Tuning a nanobody against a MarR-type protein

Our target is an HTH marR-type domain-containing protein from Microbacteriaceae: MDFFDALVRYETDLWNAAATDLTRETGLGLGTLQALRVIARHSPASRVNELSRDLGITIGAASKFVDRLERDGMASRTPHPEDRRSSLIALTPAGEQARKDGEDSLARTLSRLIGDADVTAATAVLRALQMRLTVSDQGITA

Our starting binder is a nanobody, numbered sequentially along its chain: QVQLQESGGGLVQAGGSLRLSCAASGNPIVIRIMGWYRQAPGKEREFVAAITIDGSPNYADSVKGRFTISRDNAKNTVYLQMNSLKPEDTAVYYCASWFMRYWGQGTQVTVSS

Co-folded model of the target and the binder:
């Protein structure tokens, strides 16, 4: 129970602190920055599925997120060449600038809050635990 | 704090041109991305154009080829050159800092047929 409580409290507090700094410095919401980062990471063939998977949200929620980004001039959709019912998602120049500015802000906050603490072992443990959740959800095989 | 002031709106005949200006002051990080949005009566506000600090633009499909966004960083001013205007371009045009945290008062553009 101590690990669970420490993880939940730390994640919540870190997220809130990073979101506060990010909004103050750039005007971005942290959820928006994470969506921009996912789209950029899967460019040029980013889809709603990648956004849903990487953010841990439903396909419908991811699609609404992309709609908002497009309405705001941050991202654009083009029809998928092989499947007219799906779209490729790309950042606009404004979206790419916002991503870079937001990553710079987030990096400054993480440097201030984590500093020179050695997080390598903790990161490895968290990745291993995350992998165990994925295997458990599938029920039978990895 | 960012302050935004639009100018250059007015009445113009279809096929005509107008040039909107937006003078911006405030925090440099907020000024890095500037945009134009518009709202017609009874419609939601819609994206028109945005420009990055290095001058890279992007446009809504409805205005591509007709509108050009530009900026003069020495004057902290963003421009929207609107050519080949149509009656459906009639709206209040707003300059906004990116992320839509700060908006100008708006300038009316009316395109008569």
């Amino acid at each position: 129970m101590d690990f669970f409580d420490a993880l939940v409290r730390y994640e919540t507090d870190l997220w809130n602190a990073a979101a506060t700094d990010l909004t103050r410095e750039t005007g971005l919401g942290l959820g928006t920055l994470q969506a921009l980062r996912v789209i950029a990471r899967h460019s040029p063939a980013s889809r709603v599925n990648e956004l849903s998977r990487d953010l841990g949200i439903t396909i419908g929620a991811a699609s609404k997120f992309v709609d908002r980004l497009e309405r705001d001039g941050m991202a654009s959709r083009t029809p998928h060449p092989e499947d007219r019912r799906s779209s490729l998602i790309a950042l606009t120049p404004a979206g790419e600038q916002a991503r870079k500015d937001g990553e710079d802000s987030l990096a400054r906050t993480l440097s201030r809050l984590i500093g020179d603490a050695d997080v390598t072992a903790a990161t490895a443990v968290l990745r291993a635990l995350q992998m165990r959740l994925t295997v458990s959800d599938q029920g039978i095989t990895a | 704090q960012v302050q935004l002031q639009e100018s250059g709106g007015g009445l113009v005949q279809a096929g005509g041109s107008l040039r909107l200006s937006c003078a911006a002051s405030g925090n440099p990080i907020v000024i890095r991305i500037m945009g134009w949005y518009r709202q017609a009566p009874g419609k939601e506000r819609e994206f028109v154009a945005a420009i990055t600090i290095d001058g890279s633009p992007n446009y809504a499909d409805s205005v591509k080829g007709r509108f050009t966004i530009s900026r003069d960083n020495a004057k902290n001013t963003v421009y929207l050159q609107m050519n080949s205007l149509k009656p459906e371009d009639t709206a209040v045009y707003y300059c906004a800092s990116w992320f839509m945290r700060y908006w100008g008062q708006g300038t009316q553009v009316t395109v008569s047929s």

Every structure and binding outcome here comes from computation rather than measurement.

We begin with I33V. In the binder's CDR1, Ile33 rests against the target's Ala94, Gln97 and Ala98. The variant's predicted interaction loses strength against the starting design, which remains our reference. No reliable pose emerges, so we can only guess that the shorter side chain costs useful contact in this setting.

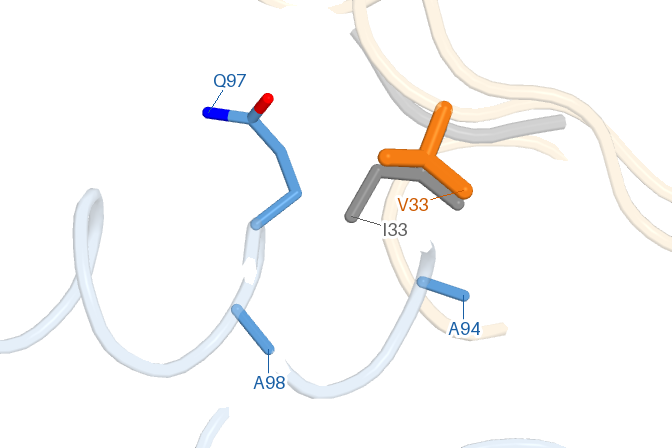
I33V near target Ala94, Gln97 and Ala98, with the old side chain gray, the new one orange and target residues blue. Here and below, any dashes link polar atoms that lie close in one sampled model; the text goes by what most predictions agree on, which may be fewer bonds.

Trial 2 is F99Y+M100L, in CDR3. Phe99 touches the target's Gly27, Leu28 and Met74, and Met100 touches its Asp72. Predicted binding goes up, giving us a new reference. Both new residues meet target Thr26, Leu100 adding a backbone hydrogen bond, while Tyr99 hydrogen-bonds to target Asp101. Tyrosine's hydroxyl plausibly helps, but the mutations share the credit.

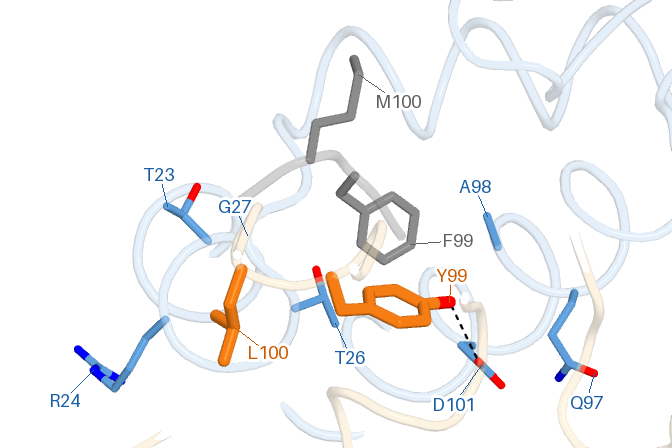
F99Y+M100L near target Thr26 and Asp101, with the old binder laid onto the new pose.

Next comes R32K+Y99S. The binder's Arg32 forms a salt bridge with target Asp101, which Tyr99 also contacts, along with Thr26. If you make this pair, predicted binding falls sharply. The model cannot place the binder confidently. Lysine keeps the charge, but serine gives up the ring and its reach, so the hold on Asp101 may suffer.

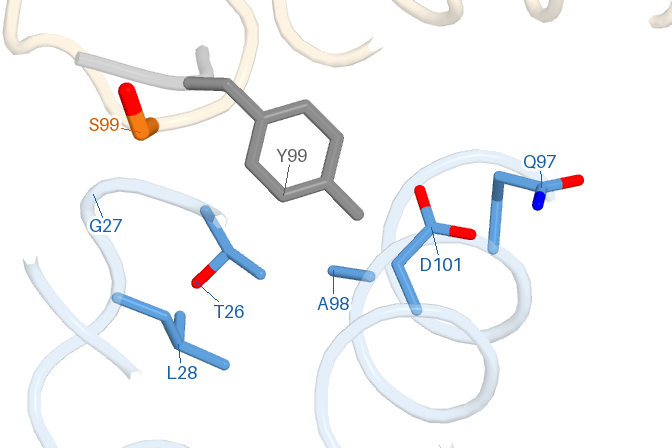
Y99S near target Thr26, Ala98 and Asp101.

Trial 4 is V30L+W98G. Val30 has no steady partner, while Trp98 lies against the target's Leu28, Asp72 and Met74. With both in place, the binder is predicted to outperform the reference, and replaces it. The pose shifts: Leu30 reaches target Thr26, and Gly98 only grazes the surface. Binder Tyr99 trades target Thr26 and Asp101 for Thr32 and Met74, and binder Leu100 meets target Asp72. Removing the bulky ring may let CDR3 resettle, though neither mutation is tested alone.

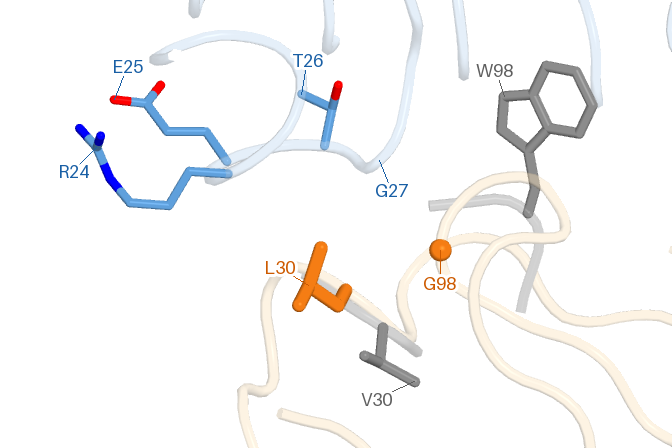
V30L+W98G near target Thr26 and Gly27, with the old binder laid onto the new pose.

Now consider A50R+P57I in CDR2, where Ala50 and Pro57 just brush the target's Ala94 and Pro93, respectively. The modelled interaction is far weaker than the reference's. There is no dependable pose to inspect. A long, charged arginine may fit poorly here, or the loop may need its rigid proline.

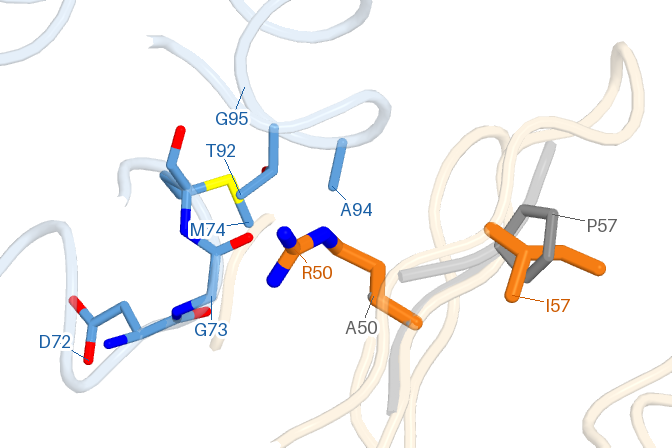
A50R+P57I near target Met74, Thr92 and Ala94, with the variant laid onto the earlier pose.

Trial 6 is I29R, at a CDR1 residue that only skims target Glu25. Computed binding rises, and this becomes the reference. Arg29 forms a salt bridge with Glu25, although the target's positive Arg108 is close by. Binder Tyr99 also regains target Thr26 and its hydrogen bond to Asp101, and adds Ala98. The charge pairing and that recovery may both contribute.

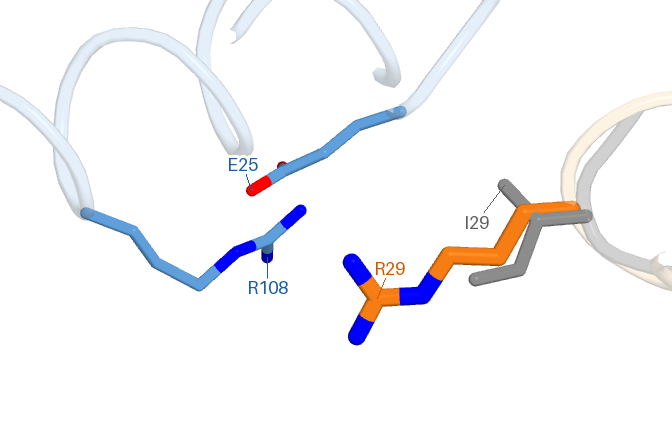
I29R near target Glu25 and Arg108.

Then we try S56P+L100F. Ser56 lightly touches target Pro93, and Leu100 sits against target Asp72. Make these mutations, and predicted binding drops steeply. Pro56 now packs against Pro93 and Phe100 adds target Met74, but binder Ile53 loses its packing and backbone hydrogen bond with target Gln97. Proline may distort CDR2, or the ring may crowd its site; the contacts do not settle it.

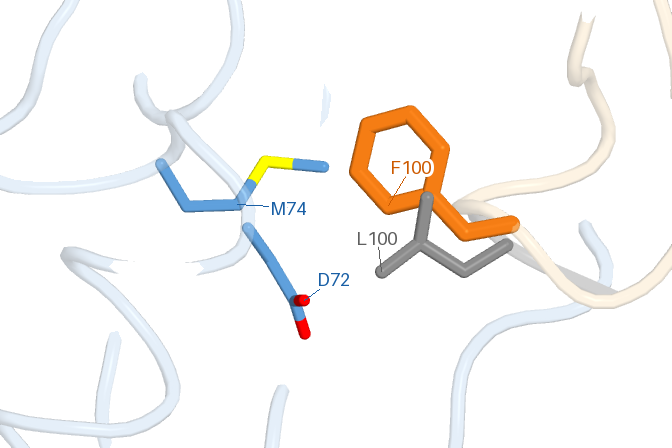
L100F near target Asp72 and Met74.

Trial 8 is R29K+N58Q. Arg29 pairs with target Glu25. Asn58, in CDR2, hydrogen-bonds to the backbone of the target's Gly73 and Ala94 and lies against its Thr92 and Pro93. This binder is predicted to underperform the reference badly. Lys29 loses the salt bridge yet stays near target Arg108, and Gln58 swaps the backbone bonds for one to Thr92. Binder Ile53 again leaves target Gln97. Side-chain geometry seems to matter even when the chemistry is similar.

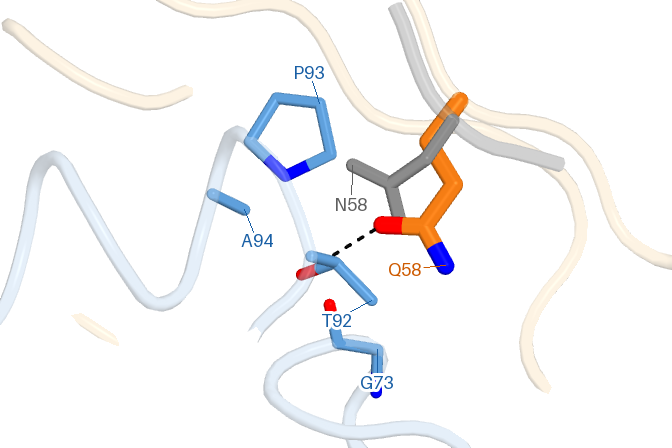
N58Q near target Gly73, Thr92, Pro93 and Ala94.

In trial 9 we have I33V+I53S. Ile33 touches the target's Ala94, Gln97 and Ala98, and Ile53 holds that same Gln97. The predicted interaction keeps about the strength of the reference, which we retain. Val33 gives up Ala98 and Ser53 has no steady contact, while binder Tyr99 gains a hydrogen bond to Ala98's backbone. So Ile53's contact looks dispensable here.

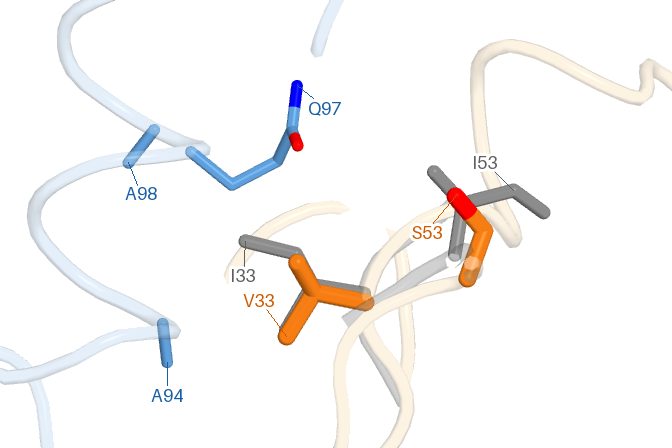
I33V+I53S near target Ala94, Gln97 and Ala98.

Trial 10 is N58D alone, replacing the amide that bonds to the backbone of target Gly73 and Ala94. Predicted binding goes down a long way. Asp58 still touches the target's Thr92 and Pro93, but both hydrogen bonds vanish. Aspartate has nearly asparagine's shape but is charged and cannot donate hydrogen bonds, which probably explains the loss.

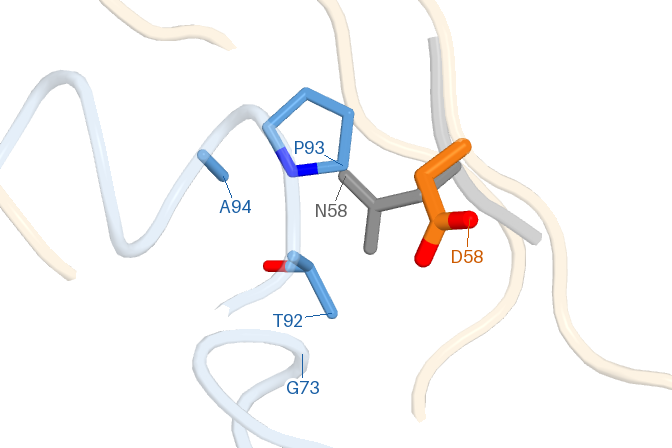
N58D near target Gly73, Thr92, Pro93 and Ala94.

Next is A50I, where the alanine scarcely reaches target Ala94. If you make it, computed binding stays roughly put, and the reference stands. Ile50 packs against Ala94, but binder Asn58 loses its hydrogen bond to that residue. The two effects may cancel.

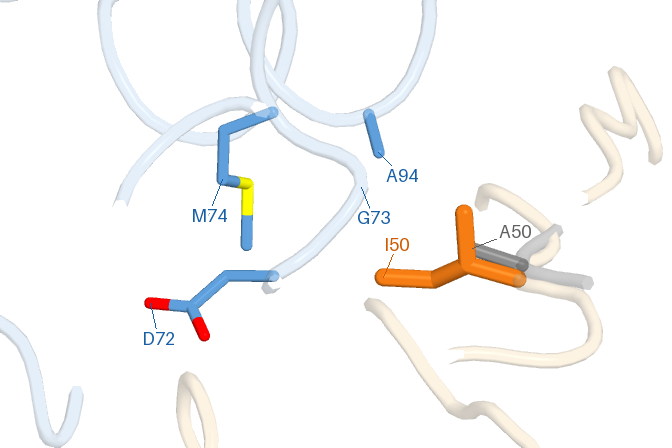
A50I near target Met74 and Ala94.

Trial 12 is L30D+Y99S. Leu30 rests on target Thr26. Tyr99 spans the target's Thr26, Leu28, Met74 and Ala98 and bonds to its Asp101. With these in place, the binder is predicted to fall far short of the reference. No trustworthy pose appears. Both mutations remove nonpolar surface, and Asp30 may also be repelled by target Glu25.

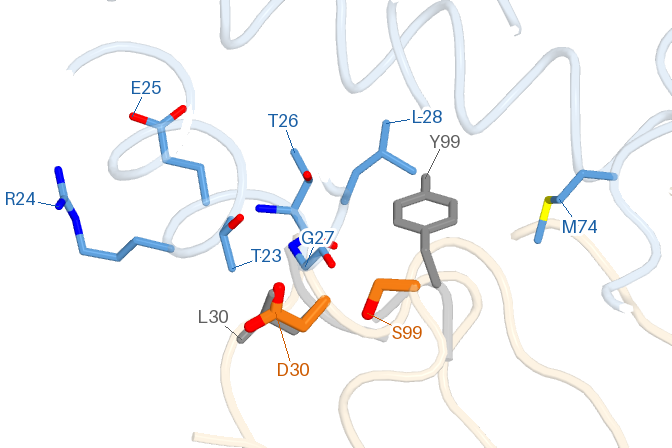
L30D+Y99S near target Glu25, Thr26 and Leu28, with the variant laid onto the earlier pose.

We turn to A50Y+N58T. Ala50 brushes target Ala94, and Asn58 bonds to the target backbone there and at Gly73. The modelled interaction loses a great deal of strength. Tyr50 reaches the target's Met74 and Ala94, but Thr58 keeps only a contact with its Thr92. The missing hydrogen bonds are a likely cause, though tyrosine's bulk could contribute.

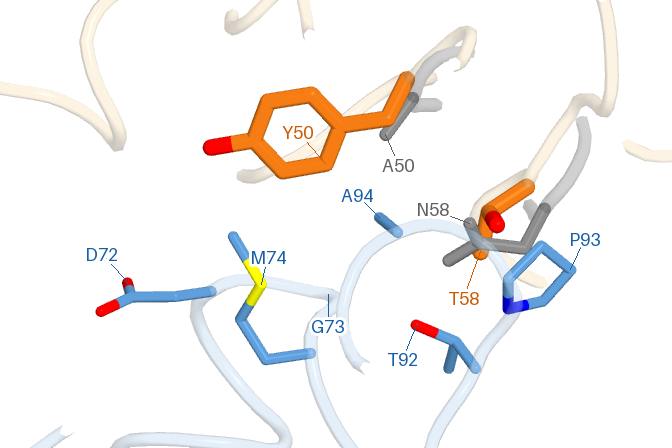
A50Y+N58T near target Gly73, Met74, Thr92 and Ala94.

Trial 14 is R32A+Y99A. Both original residues engage target Asp101, and Tyr99 also covers the patch around target Leu28 and Met74. Predicted binding plunges. The model finds no convincing pose, presumably because alanines replace neither the polar bonds nor the ring. We cannot separate the two losses.

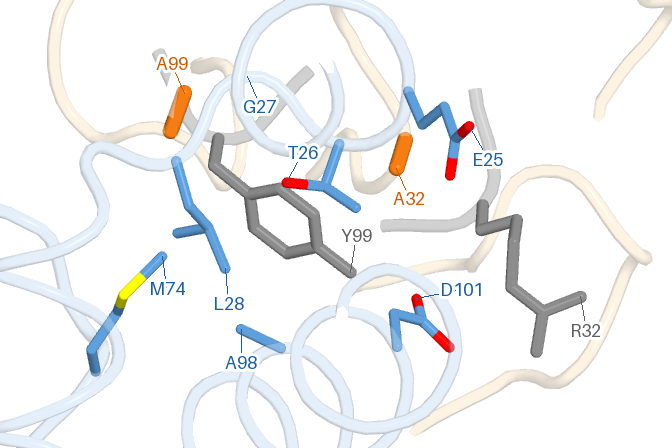
R32A+Y99A near target Leu28, Met74 and Asp101.

Now take L30F+P57N. Leu30 touches target Thr26, and Pro57 grazes target Pro93. Make this pair, and predicted binding goes down. Phe30 spreads across the target's Arg24, Glu25 and Thr26, while Asn57 remains marginal. The binder's Ile53 and Arg101 lose target Gln97 and Thr23, respectively. The larger ring or a looser CDR2 may disturb the fit.

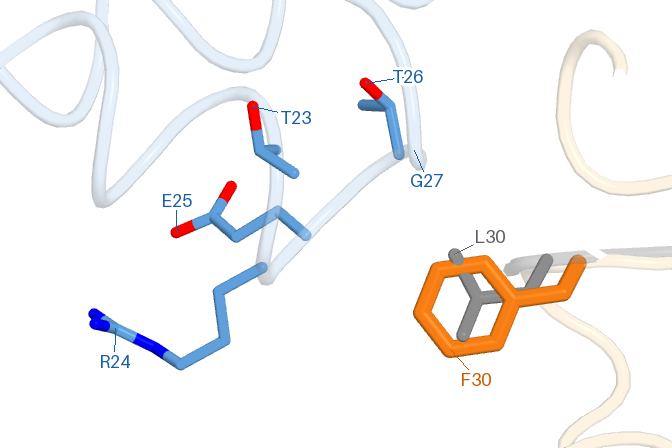
L30F near target Arg24, Glu25 and Thr26.

Trial 16 is I33V on the current reference, where Ile33 still touches the target's Ala94, Gln97 and Ala98. The variant is predicted to outperform the reference, and takes its place. Val33 keeps Ala94 and Gln97, while binder Thr52 and Ile53 release Gln97. These contacts do not explain the gain. The same mutation hurt in trial 1, so its effect evidently depends on the rest of the binder.

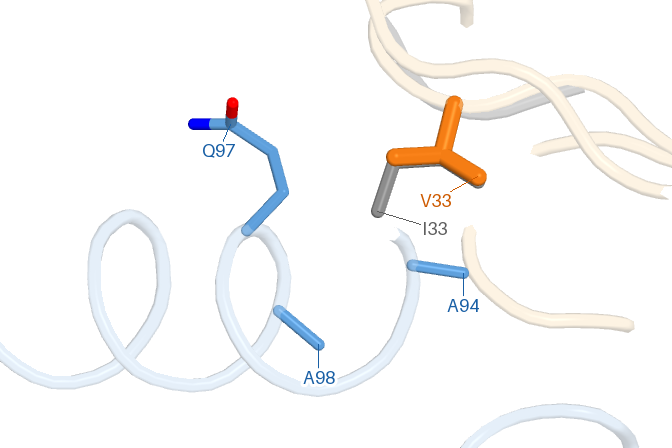
I33V near target Ala94, Gln97 and Ala98.

That gives the best design overall, carrying I29R+V30L+I33V+W98G+F99Y+M100L, with a confidently modelled interface and far better predicted binding than the start: QVQLQESGGGLVQAGGSLRLSCAASGNPRLIRVMGWYRQAPGKEREFVAAITIDGSPNYADSVKGRFTISRDNAKNTVYLQMNSLKPEDTAVYYCASGYLRYWGQGTQVTVSS

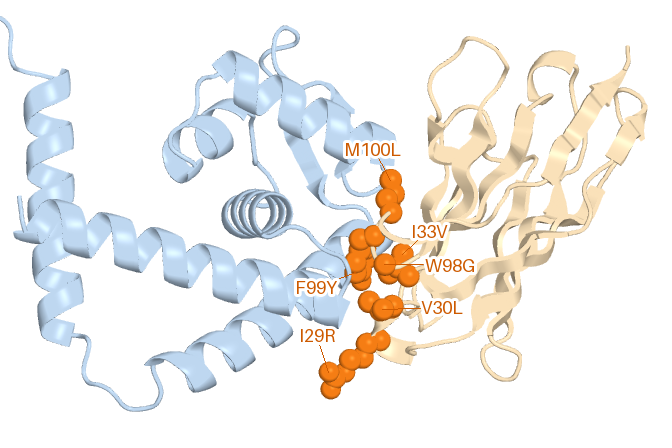
The final complex, target pale blue and binder pale orange, with side chains changed from the start as orange spheres.

So what does this target want? The predictions most clearly favor asparagine at binder position 58, bonding to the backbone of target Gly73 and Ala94. They favor tyrosine at 99, covering the target's Thr26, Leu28, Met74 and Ala98 and joining binder Arg32 at target Asp101. Arginine is preferred at 29, although its salt bridge to target Glu25 is not evident in the final model.

Around these, they favor moderate nonpolar side chains: leucine at binder 30 against target Thr26, leucine at 100 against target Asp72, and, in this background, valine at 33 against target Ala94 and Gln97, with glycine at 98. The binder's framework Tyr37 and Phe47 also hold target Asp72, but are never varied.

The predictions argue against replacing Asn58 or shrinking Tyr99. More tentatively, since these changes come in pairs, they disfavor arginine or tyrosine at 50, phenylalanine at 30 or 100, and adding or removing CDR2 prolines. Extra contact alone is no guarantee of better predicted binding.